Scientist: The target is a methylated-DNA--[protein]-cysteine S-methyltransferase from Methanosarcinales, and the binder is a nanobody, numbered sequentially along its chain.

Target sequence: MDERKKLNDLVRYFSGEVIDFSYYEVDLSYLSDFEQKVLLEARKIPYGSVVTYSMLAEQIGQPGAARAVGNALRKNPTLVVIPCHRVVAKNGIGGYVLGVDAKRRLLELERRGLRHKAGRTLMGGRTV

Starting nanobody: EVQLQESGGGLVQAGGSLRLSCAASGSWDFAYAVGWYRQAPGKQREVVAVIIIQVGRTYVDSVKGRFTISRDNAKNTVYLQMNSLKPEDTAVYYCNVPYPFDGVSPEWGKGTLVTVSS

Here is the predicted structure of the unmutated complex.
């Protein structure tokens, strides 16, 4: 049942809906403690927001570990649900397990999704 | 507008395999994801597999390890390889492509019937 709901929410996500995947169960038990911390911290990045590899390293108490953070993010077992595409380099988009083009498209989808949602509110909010 | 055509269904014994095809009449260049869905008699249509931007793949638990979704961009075709089929996999199978903002999602096709006999 949870996987079926997850797949339905993935379809809605790709249709441009703002979806929060942070409630889904993920099995990270086969990963190192460091890798688990990185992936769990990445789950906290909101839809339409980004952080840098260095910022994520600081958030897990490992300043200076940006390269190791990047390596850990490549071990993401469930793309989009764990939003590693929201972790970027300081001076660019950075890498992604599905390639840079896929990452750019996911980030673009989220920017457009926030703008579309904001355009439908009475307040007319701005995307972050 | 992209039109989708499913094919490859048929009658197969339990434990057998089928390969479904989802052919698009136009370019998939702006499609972020393609999903395979199934609808068993008396049930709602449900998603069983999604391929994300050509390489990312996610499946429902009931088909993990048995089904594989893949994409051939040169042919504008997405496949669902179904191995170790079970009677509970019996359904009409459909594909679809969500378009988030600029387009109209394709209408659902006729689907392709998969019948798995015990």
């Amino acid at each position: 049942m949870d996987e079926r709901k997850k797949l339905n929410d993935l379809v809605r996500y790709f249709s441009g809906e703002v979806i929060d995947f942070s409630y889904y169960e993920v099995d990270l038990s086969y990963l190192s403690d460091f890798e688990q911390k990185v992936l769990l911290e990445a789950r906290k990045i909101p839809y339409g927001s980004v952080v840098t590899y260095s910022m994520l390293a600081e958030q897990i108490g490992q300043p200076g570990a940006a390269r190791a953070v990047g390596n850990a993010l490549r071990k993401n077992p469930t793309l989009v649900v764990i939003p590693c595409h929201r972790v970027v380099a300081k001076n660019g988009i950075g890498g992604y397990v599905l390639g840079v083009d896929a990452k750019r498209r996911l980030l673009e989808l989220e920017r457009r999704g926030l703008r579309h949602k904001a355009g439908r509110t009475l307040m007319g909010g701005r995307t972050v | 507008e992209v039109q989708l055509q499913e094919s490859g269904g048929g009658l197969v014994q339990a434990g057998g395999s089928l390969r479904l095809s989802c052919a698009a009449s136009g370019s998939w260049d702006f499609a972020y994801a393609v999903g395979w869905y199934r609808q068993a008699p008396g049930k709602q249509r449900e998603v069983v597999a999604v391929i994300i931007i050509q390489v990312g793949r996610t499946y429902v638990d009931s088909v993990k390890g048995r089904f594989t979704i893949s994409r051939d961009n040169a042919k504008n075709t997405v496949y669902l390889q179904m191995n170790s089929l079970k009677p509970e996999d019996t359904a009409v199978y459909y594909c679809n492509v969500p378009y988030p903002f600029d387009g109209v999602s394709p209408e659902w096709g006729k689907g392709t019937l998969v019948t798995v006999s015990s």

How does the starting design sit?

Colleague: The structures are computed, and every statement about binding is a prediction from the modelled interface, not a measurement. The nanobody lies across a largely helical face. Its framework and CDR2 cover the target's Arg4, Leu7 and Leu10, with CDR2 also reaching Leu98, Ala102 and Leu106. All three CDRs meet at the target's Phe14, and CDR3 extends along the helix from Leu109 to His116. The binder's Glu46 and Asp102 form salt bridges with the target's Arg4 and Arg112, respectively.

Scientist: In CDR3, Pro98 rests against the target's Phe14 and Ser15. What does P98I do?

Colleague: It is predicted to diminish binding. The candidate has no reliable pose, so its contacts can't be read. Proline restricts the backbone, and isoleucine may leave the loop less well shaped for this surface.

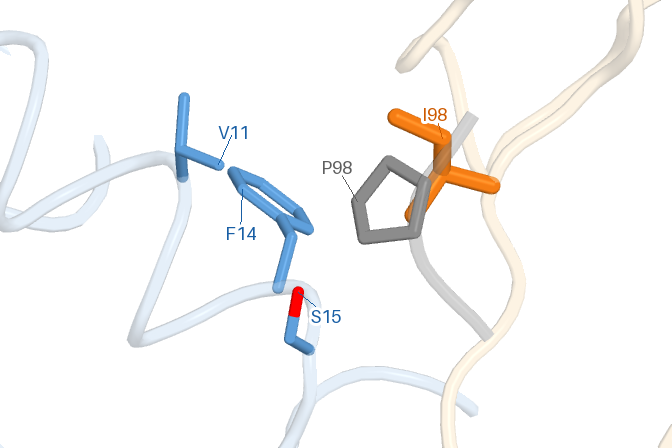
P98I beside the target's Val11, Phe14 and Ser15, with the old side chain gray, the new one orange and target residues blue. Only one of the repeated predictions is pictured each time, with dashes for its possible hydrogen bonds; the text follows the consensus of the predictions, so the two can differ.

Scientist: Nearby, the binder's Pro100 touches the target's Ser15 and Leu109. What about P100M?

Colleague: Predicted binding is weaker, and the placement is again uncertain. This proline may also help hold the bend of CDR3, which a flexible methionine would not do. The starting design remains the best design so far.

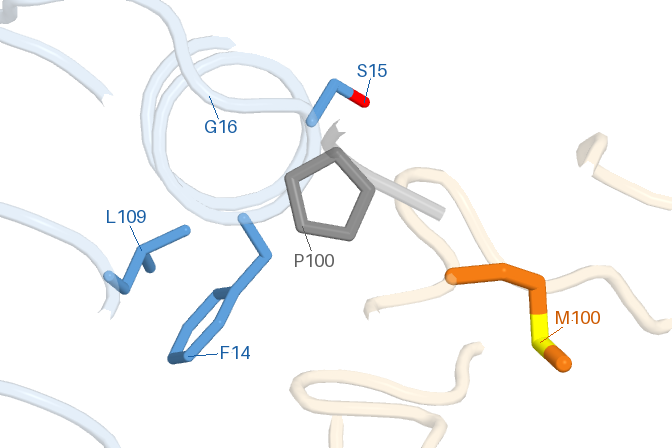
P100M laid onto the earlier design's pose, near the target's Phe14, Ser15, Gly16 and Leu109.

Scientist: Ile53 in CDR2 sits against the target's Ala102 and Leu106. How does I53F fare?

Colleague: It is predicted to boost binding greatly and is carried forward. The phenylalanine keeps those contacts and reaches the target's Leu98, while the binder's Pro98 picks up Val11. A broad nonpolar ring probably fills this hydrophobic patch more completely than isoleucine.

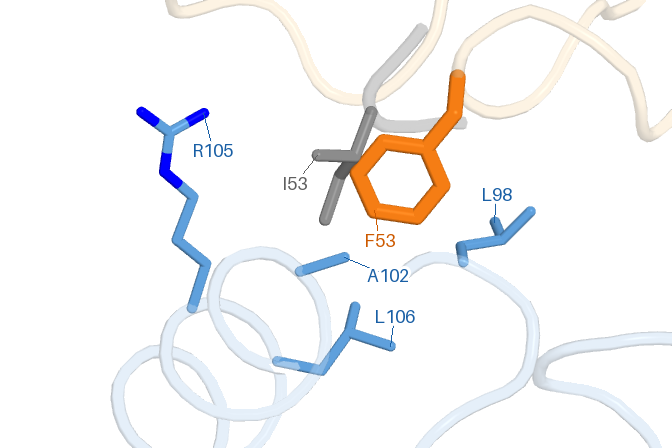
I53F among the target's Leu98, Ala102, Arg105 and Leu106.

Scientist: Gly56, also in CDR2, makes no lasting contact with the target. What happens with G56Y?

Colleague: The candidate is predicted to bind more tightly, so the best design so far now carries I53F/G56Y. The tyrosine lies against the target's Leu79 and Leu98 and hydrogen bonds to the backbone of Leu79. It appears to suit a loop surface offering both nonpolar side chains and an available backbone group.

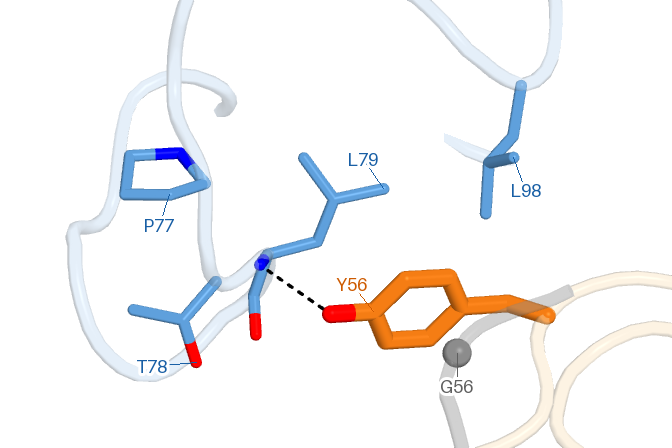
G56Y beside the target's Pro77, Thr78, Leu79 and Leu98.

Scientist: In CDR1, Tyr32 contacts the target's Phe14, Arg105 and Leu109. What does Y32R do?

Colleague: It is expected to reduce affinity sharply. The arginine finds no stable partner and the pose shifts. New contacts form with the target's Leu10, Val11 and Phe14, but the binder's Ala33 leaves Phe14, Val47 leaves Leu7, and Glu46 loses its salt bridge. A positive charge probably fits poorly between hydrophobic residues and the target's own Arg105.

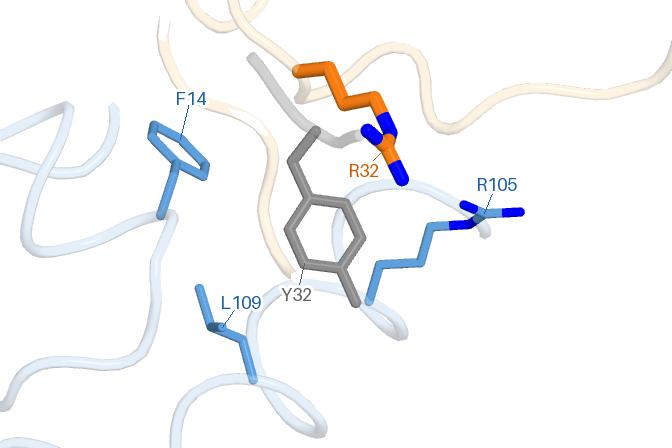
Y32R near the target's Phe14, Arg105 and Leu109.

Scientist: The binder's Tyr56 has that backbone hydrogen bond and lies on the target's Leu79 and Leu98. What about Y56K?

Colleague: Predicted binding is much weaker. The lysine only grazes the target's Pro77 and gives up the tyrosine's contacts, although the binder's Val55 now meets Leu98. Length alone evidently isn't enough: a flexible, charged side chain seems a poor cover for these leucines.

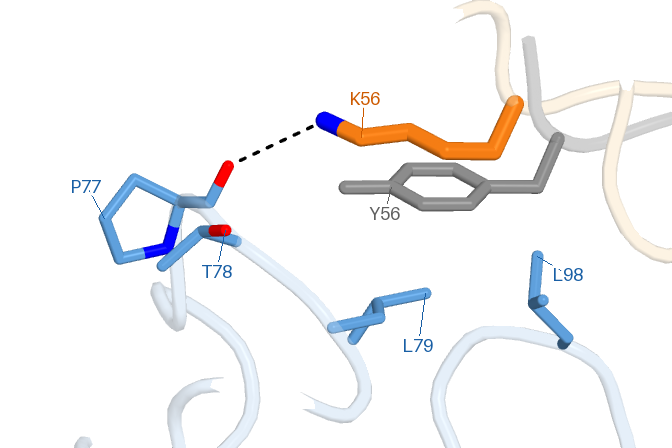
Y56K beside the target's Pro77, Thr78, Leu79 and Leu98.

Scientist: Phe101 in CDR3 nestles among the target's Gly16, Leu109, Arg112, Gly113 and His116. How does F101M do?

Colleague: This change is predicted to diminish binding severely, and no dependable pose emerges. Glycines leave room for a flat ring to lie close to the target's backbone. Methionine is hydrophobic too, but probably lacks the shape and rigidity to use that space.

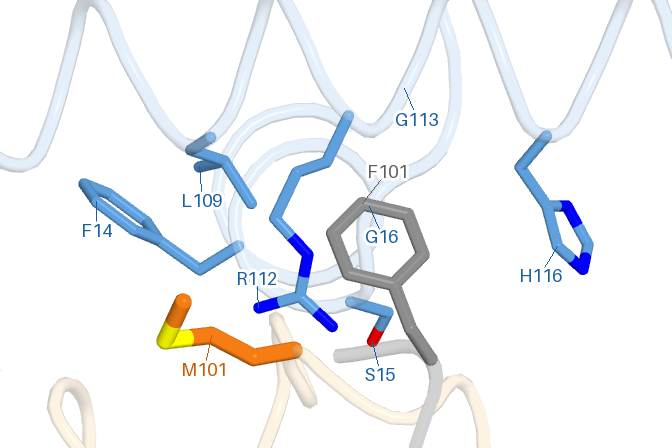
F101M laid onto the earlier design's pose, with the target's Gly16, Leu109, Arg112, Gly113 and His116 among the residues drawn.

Scientist: Back to the binder's Tyr32, on the target's Phe14, Arg105 and Leu109. What does Y32L give?

Colleague: It is predicted to bind more weakly, though the loss is smaller than with arginine. Leucine touches the same residues, and the binder's Val55 gains Leu98, so the contacts alone don't explain the drop. Nonpolar character may preserve the fit, with the aromatic ring adding broader coverage.

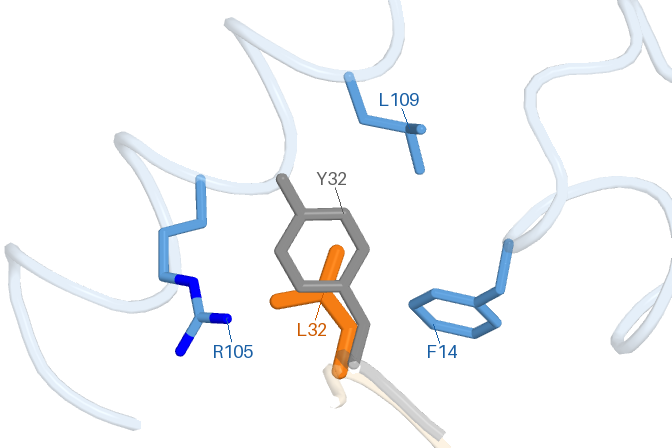
Y32L against the target's Phe14, Arg105 and Leu109.

Scientist: And F101L, where the binder's ring spans the target's Gly16 and the helix from Leu109 to His116?

Colleague: That is expected to reduce affinity substantially. The leucine keeps Gly16 and His116 and makes a backbone-to-backbone hydrogen bond with the target's Ser15, but loses Leu109, Arg112 and Gly113. The binder's Tyr32 also slips off Leu109. Together with methionine, this suggests that the site needs an aromatic ring.

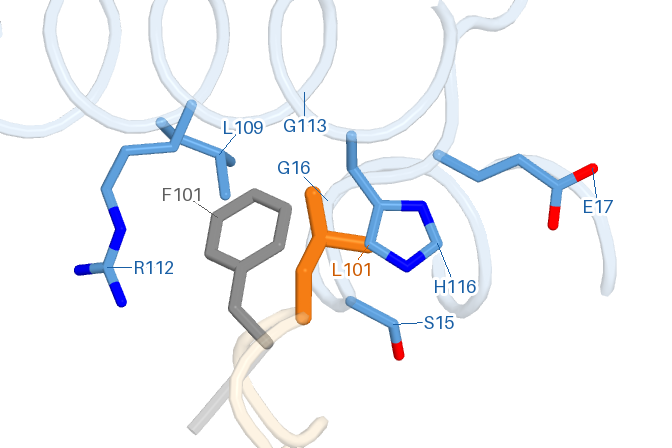
F101L near the target's Ser15, Gly16, Leu109, Arg112, Gly113 and His116.

Scientist: Val50 in CDR2 touches the target's Leu7. What happens with V50T?

Colleague: Predicted binding is far weaker. The threonine has no consistent contact with the target, and the binder's Tyr32 loses Leu109. Threonine is almost the same shape as valine, so the likely cause is the hydroxyl that replaces a methyl, which is costly to bury against a leucine.

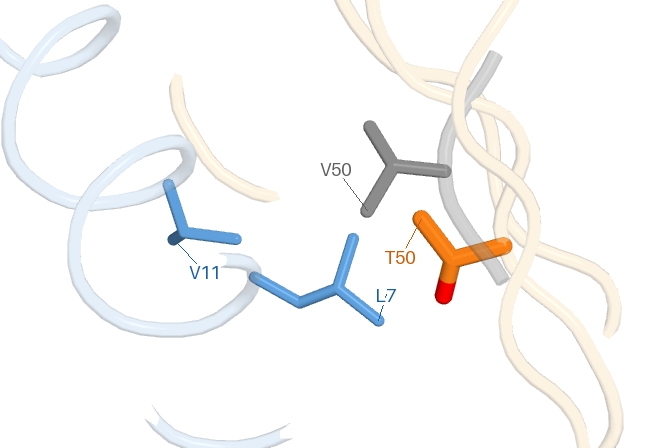
V50T near the target's Leu7 and Val11.

Scientist: What about F101Y, at the CDR3 ring that touches the target's Gly16, Leu109, Arg112, Gly113 and His116?

Colleague: Predicted binding is about the same, so phenylalanine stays. Tyrosine retains all those contacts and adds hydrogen bonds to the backbone of Leu109 and Gly113. That supports the ring as the important feature. The new bonds may simply repay the cost of taking the hydroxyl out of water.

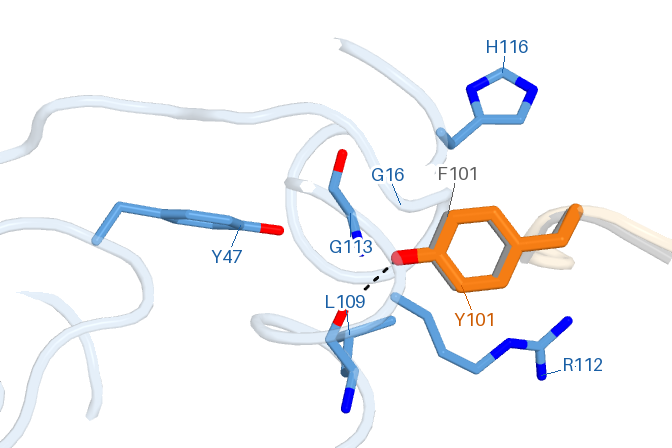
F101Y among the target's Gly16, Tyr47, Leu109, Arg112, Gly113 and His116.

Scientist: Ile52 in CDR2 leans on the target's Phe14. What does I52V do?

Colleague: It is expected to leave affinity essentially unchanged, and isoleucine is kept. Valine still reaches Phe14, so a slightly smaller branched, nonpolar side chain seems sufficient.

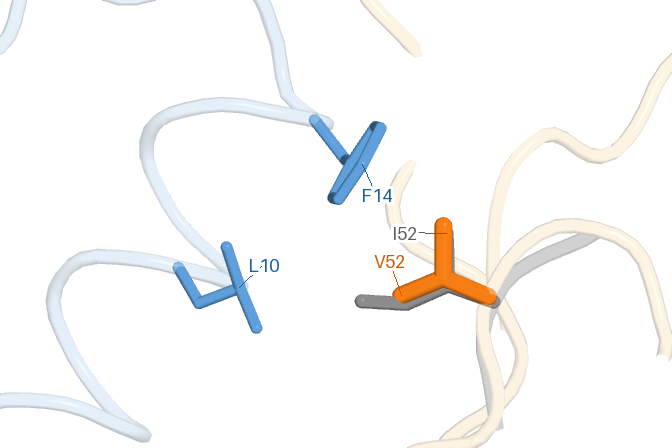
I52V beside the target's Leu10 and Phe14.

Scientist: And I52E, at that same contact with the target's Phe14?

Colleague: The candidate is predicted to bind far more weakly and has no trustworthy pose. Glutamate would probably bury a negative charge beside a hydrophobic ring. The position seems to tolerate a little less bulk, provided it stays nonpolar.

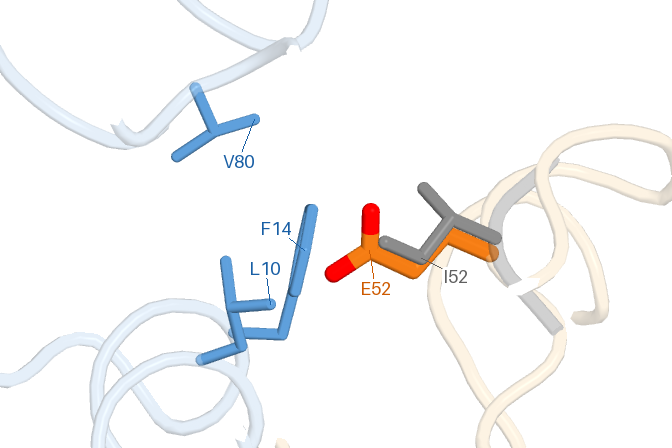
I52E laid onto the earlier design's pose, near the target's Leu10, Phe14 and Val80.

Scientist: In the best design so far, the binder's Pro100 touches the target's Ser15. How does P100D fare?

Colleague: It is predicted to diminish binding. The aspartate forms a salt bridge with the target's Arg112, but the Ser15 contact is gone. Since methionine also weakens predicted binding here, proline's hold on the loop may be worth more than an added charge pair.

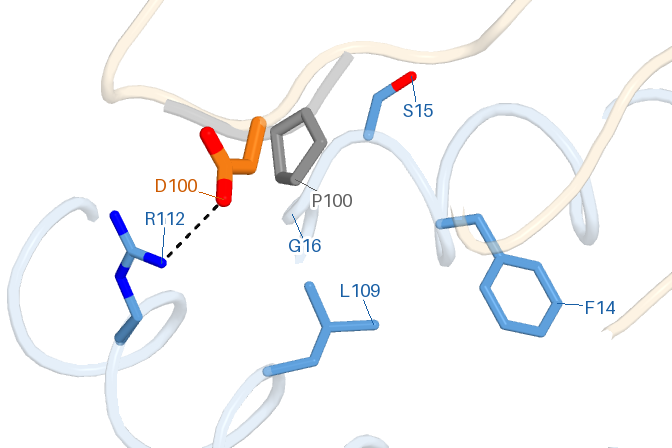
P100D near the target's Phe14, Ser15, Gly16, Leu109 and Arg112.

Scientist: The binder's Phe53 now sits among the target's Phe14, Ala102, Arg105 and Leu106. What about F53Y?

Colleague: Predicted binding is weaker. Tyrosine keeps Ala102 and Arg105 but loses Phe14 and Leu106, while the binder's Val55 picks up Leu98. Unlike at binder position 101, the hydroxyl finds no hydrogen bond to the target, and it may keep the ring from settling into the hydrophobic patch.

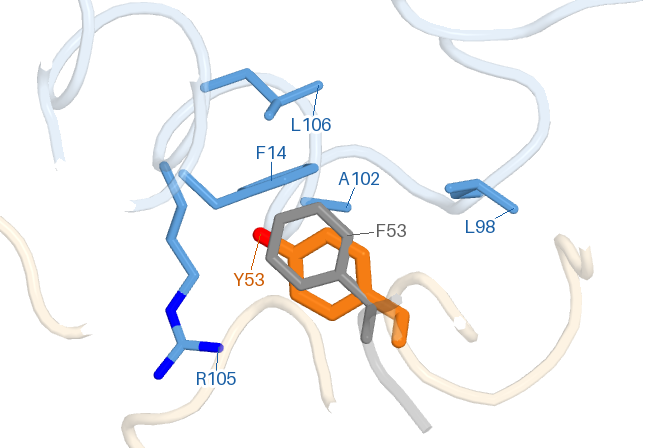
F53Y among the target's Phe14, Leu98, Ala102, Arg105 and Leu106.

Scientist: Ala33 in CDR1 touches the target's Phe14. What does A33L do?

Colleague: It is expected to enhance affinity and joins I53F/G56Y in the best design so far. Leucine keeps Phe14 and extends to the target's Val11, probably filling nonpolar space that alanine leaves empty.

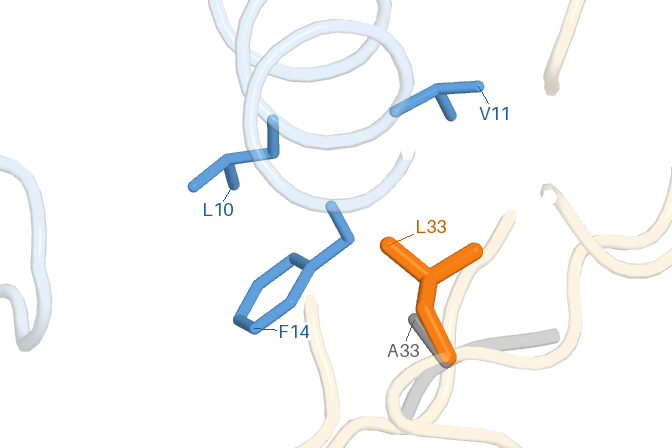
A33L against the target's Leu10, Val11 and Phe14.

Scientist: Gly103 in CDR3 has no regular contact with the target. What happens with G103E?

Colleague: Predicted binding hardly changes, so glycine stays. The glutamate forms a salt bridge with the target's Arg112, and the binder's Phe101 gains a backbone hydrogen bond with Ser15. The binder's Asp102 already pairs with that arginine, so another acid may have little to add.

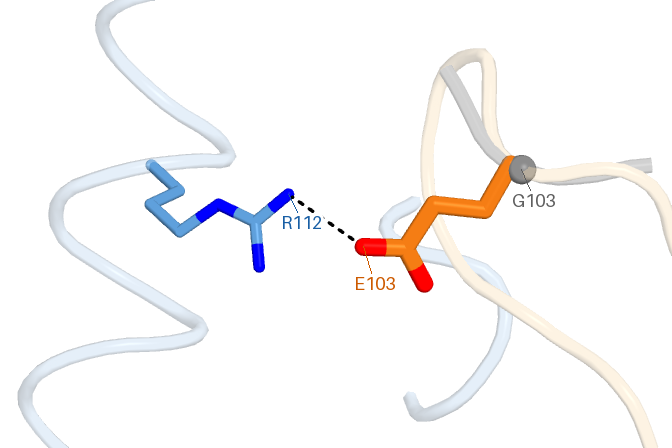
G103E beside the target's Arg112.

Scientist: Which design comes out best overall?

Colleague: The one carrying A33L/I53F/G56Y. It is predicted to bind much more tightly than the starting design, and its interface is modelled with confidence.

Final sequence: EVQLQESGGGLVQAGGSLRLSCAASGSWDFAYLVGWYRQAPGKQREVVAVIIFQVYRTYVDSVKGRFTISRDNAKNTVYLQMNSLKPEDTAVYYCNVPYPFDGVSPEWGKGTLVTVSS

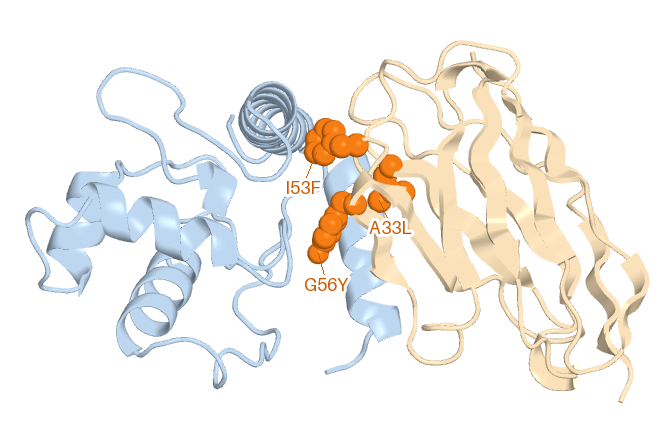
The whole final complex, with the target pale blue, the binder pale orange and the side chains that differ from the start as orange spheres.

Scientist: So what does this target want from a binder?

Colleague: The predictions favor close nonpolar coverage of the target's Leu7, Val11 and Phe14 and of the helix from Ala102 to His116. On the binder, that means aromatic rings at several sites: Tyr32 across the target's Phe14, Arg105 and Leu109, Phe53 against Ala102 and Leu106, and phenylalanine or tyrosine at 101 over the target's glycines. The binder's Tyr56 adds packing and a backbone hydrogen bond at the target's Leu79. Between the rings, they favor branched nonpolar side chains, with leucine at 33, valine at 50 and isoleucine or valine at 52, and they favor keeping the CDR3 prolines at 98 and 100.

They disfavor charges at binder positions 32, 52 and 56, hydroxyls at 50 and 53, and aliphatic replacements for the rings at 32 and 101. Extra salt bridges to the target's Arg112 bring no predicted gain. The modelled gains come from larger side chains that fit the neighboring hydrophobic surface.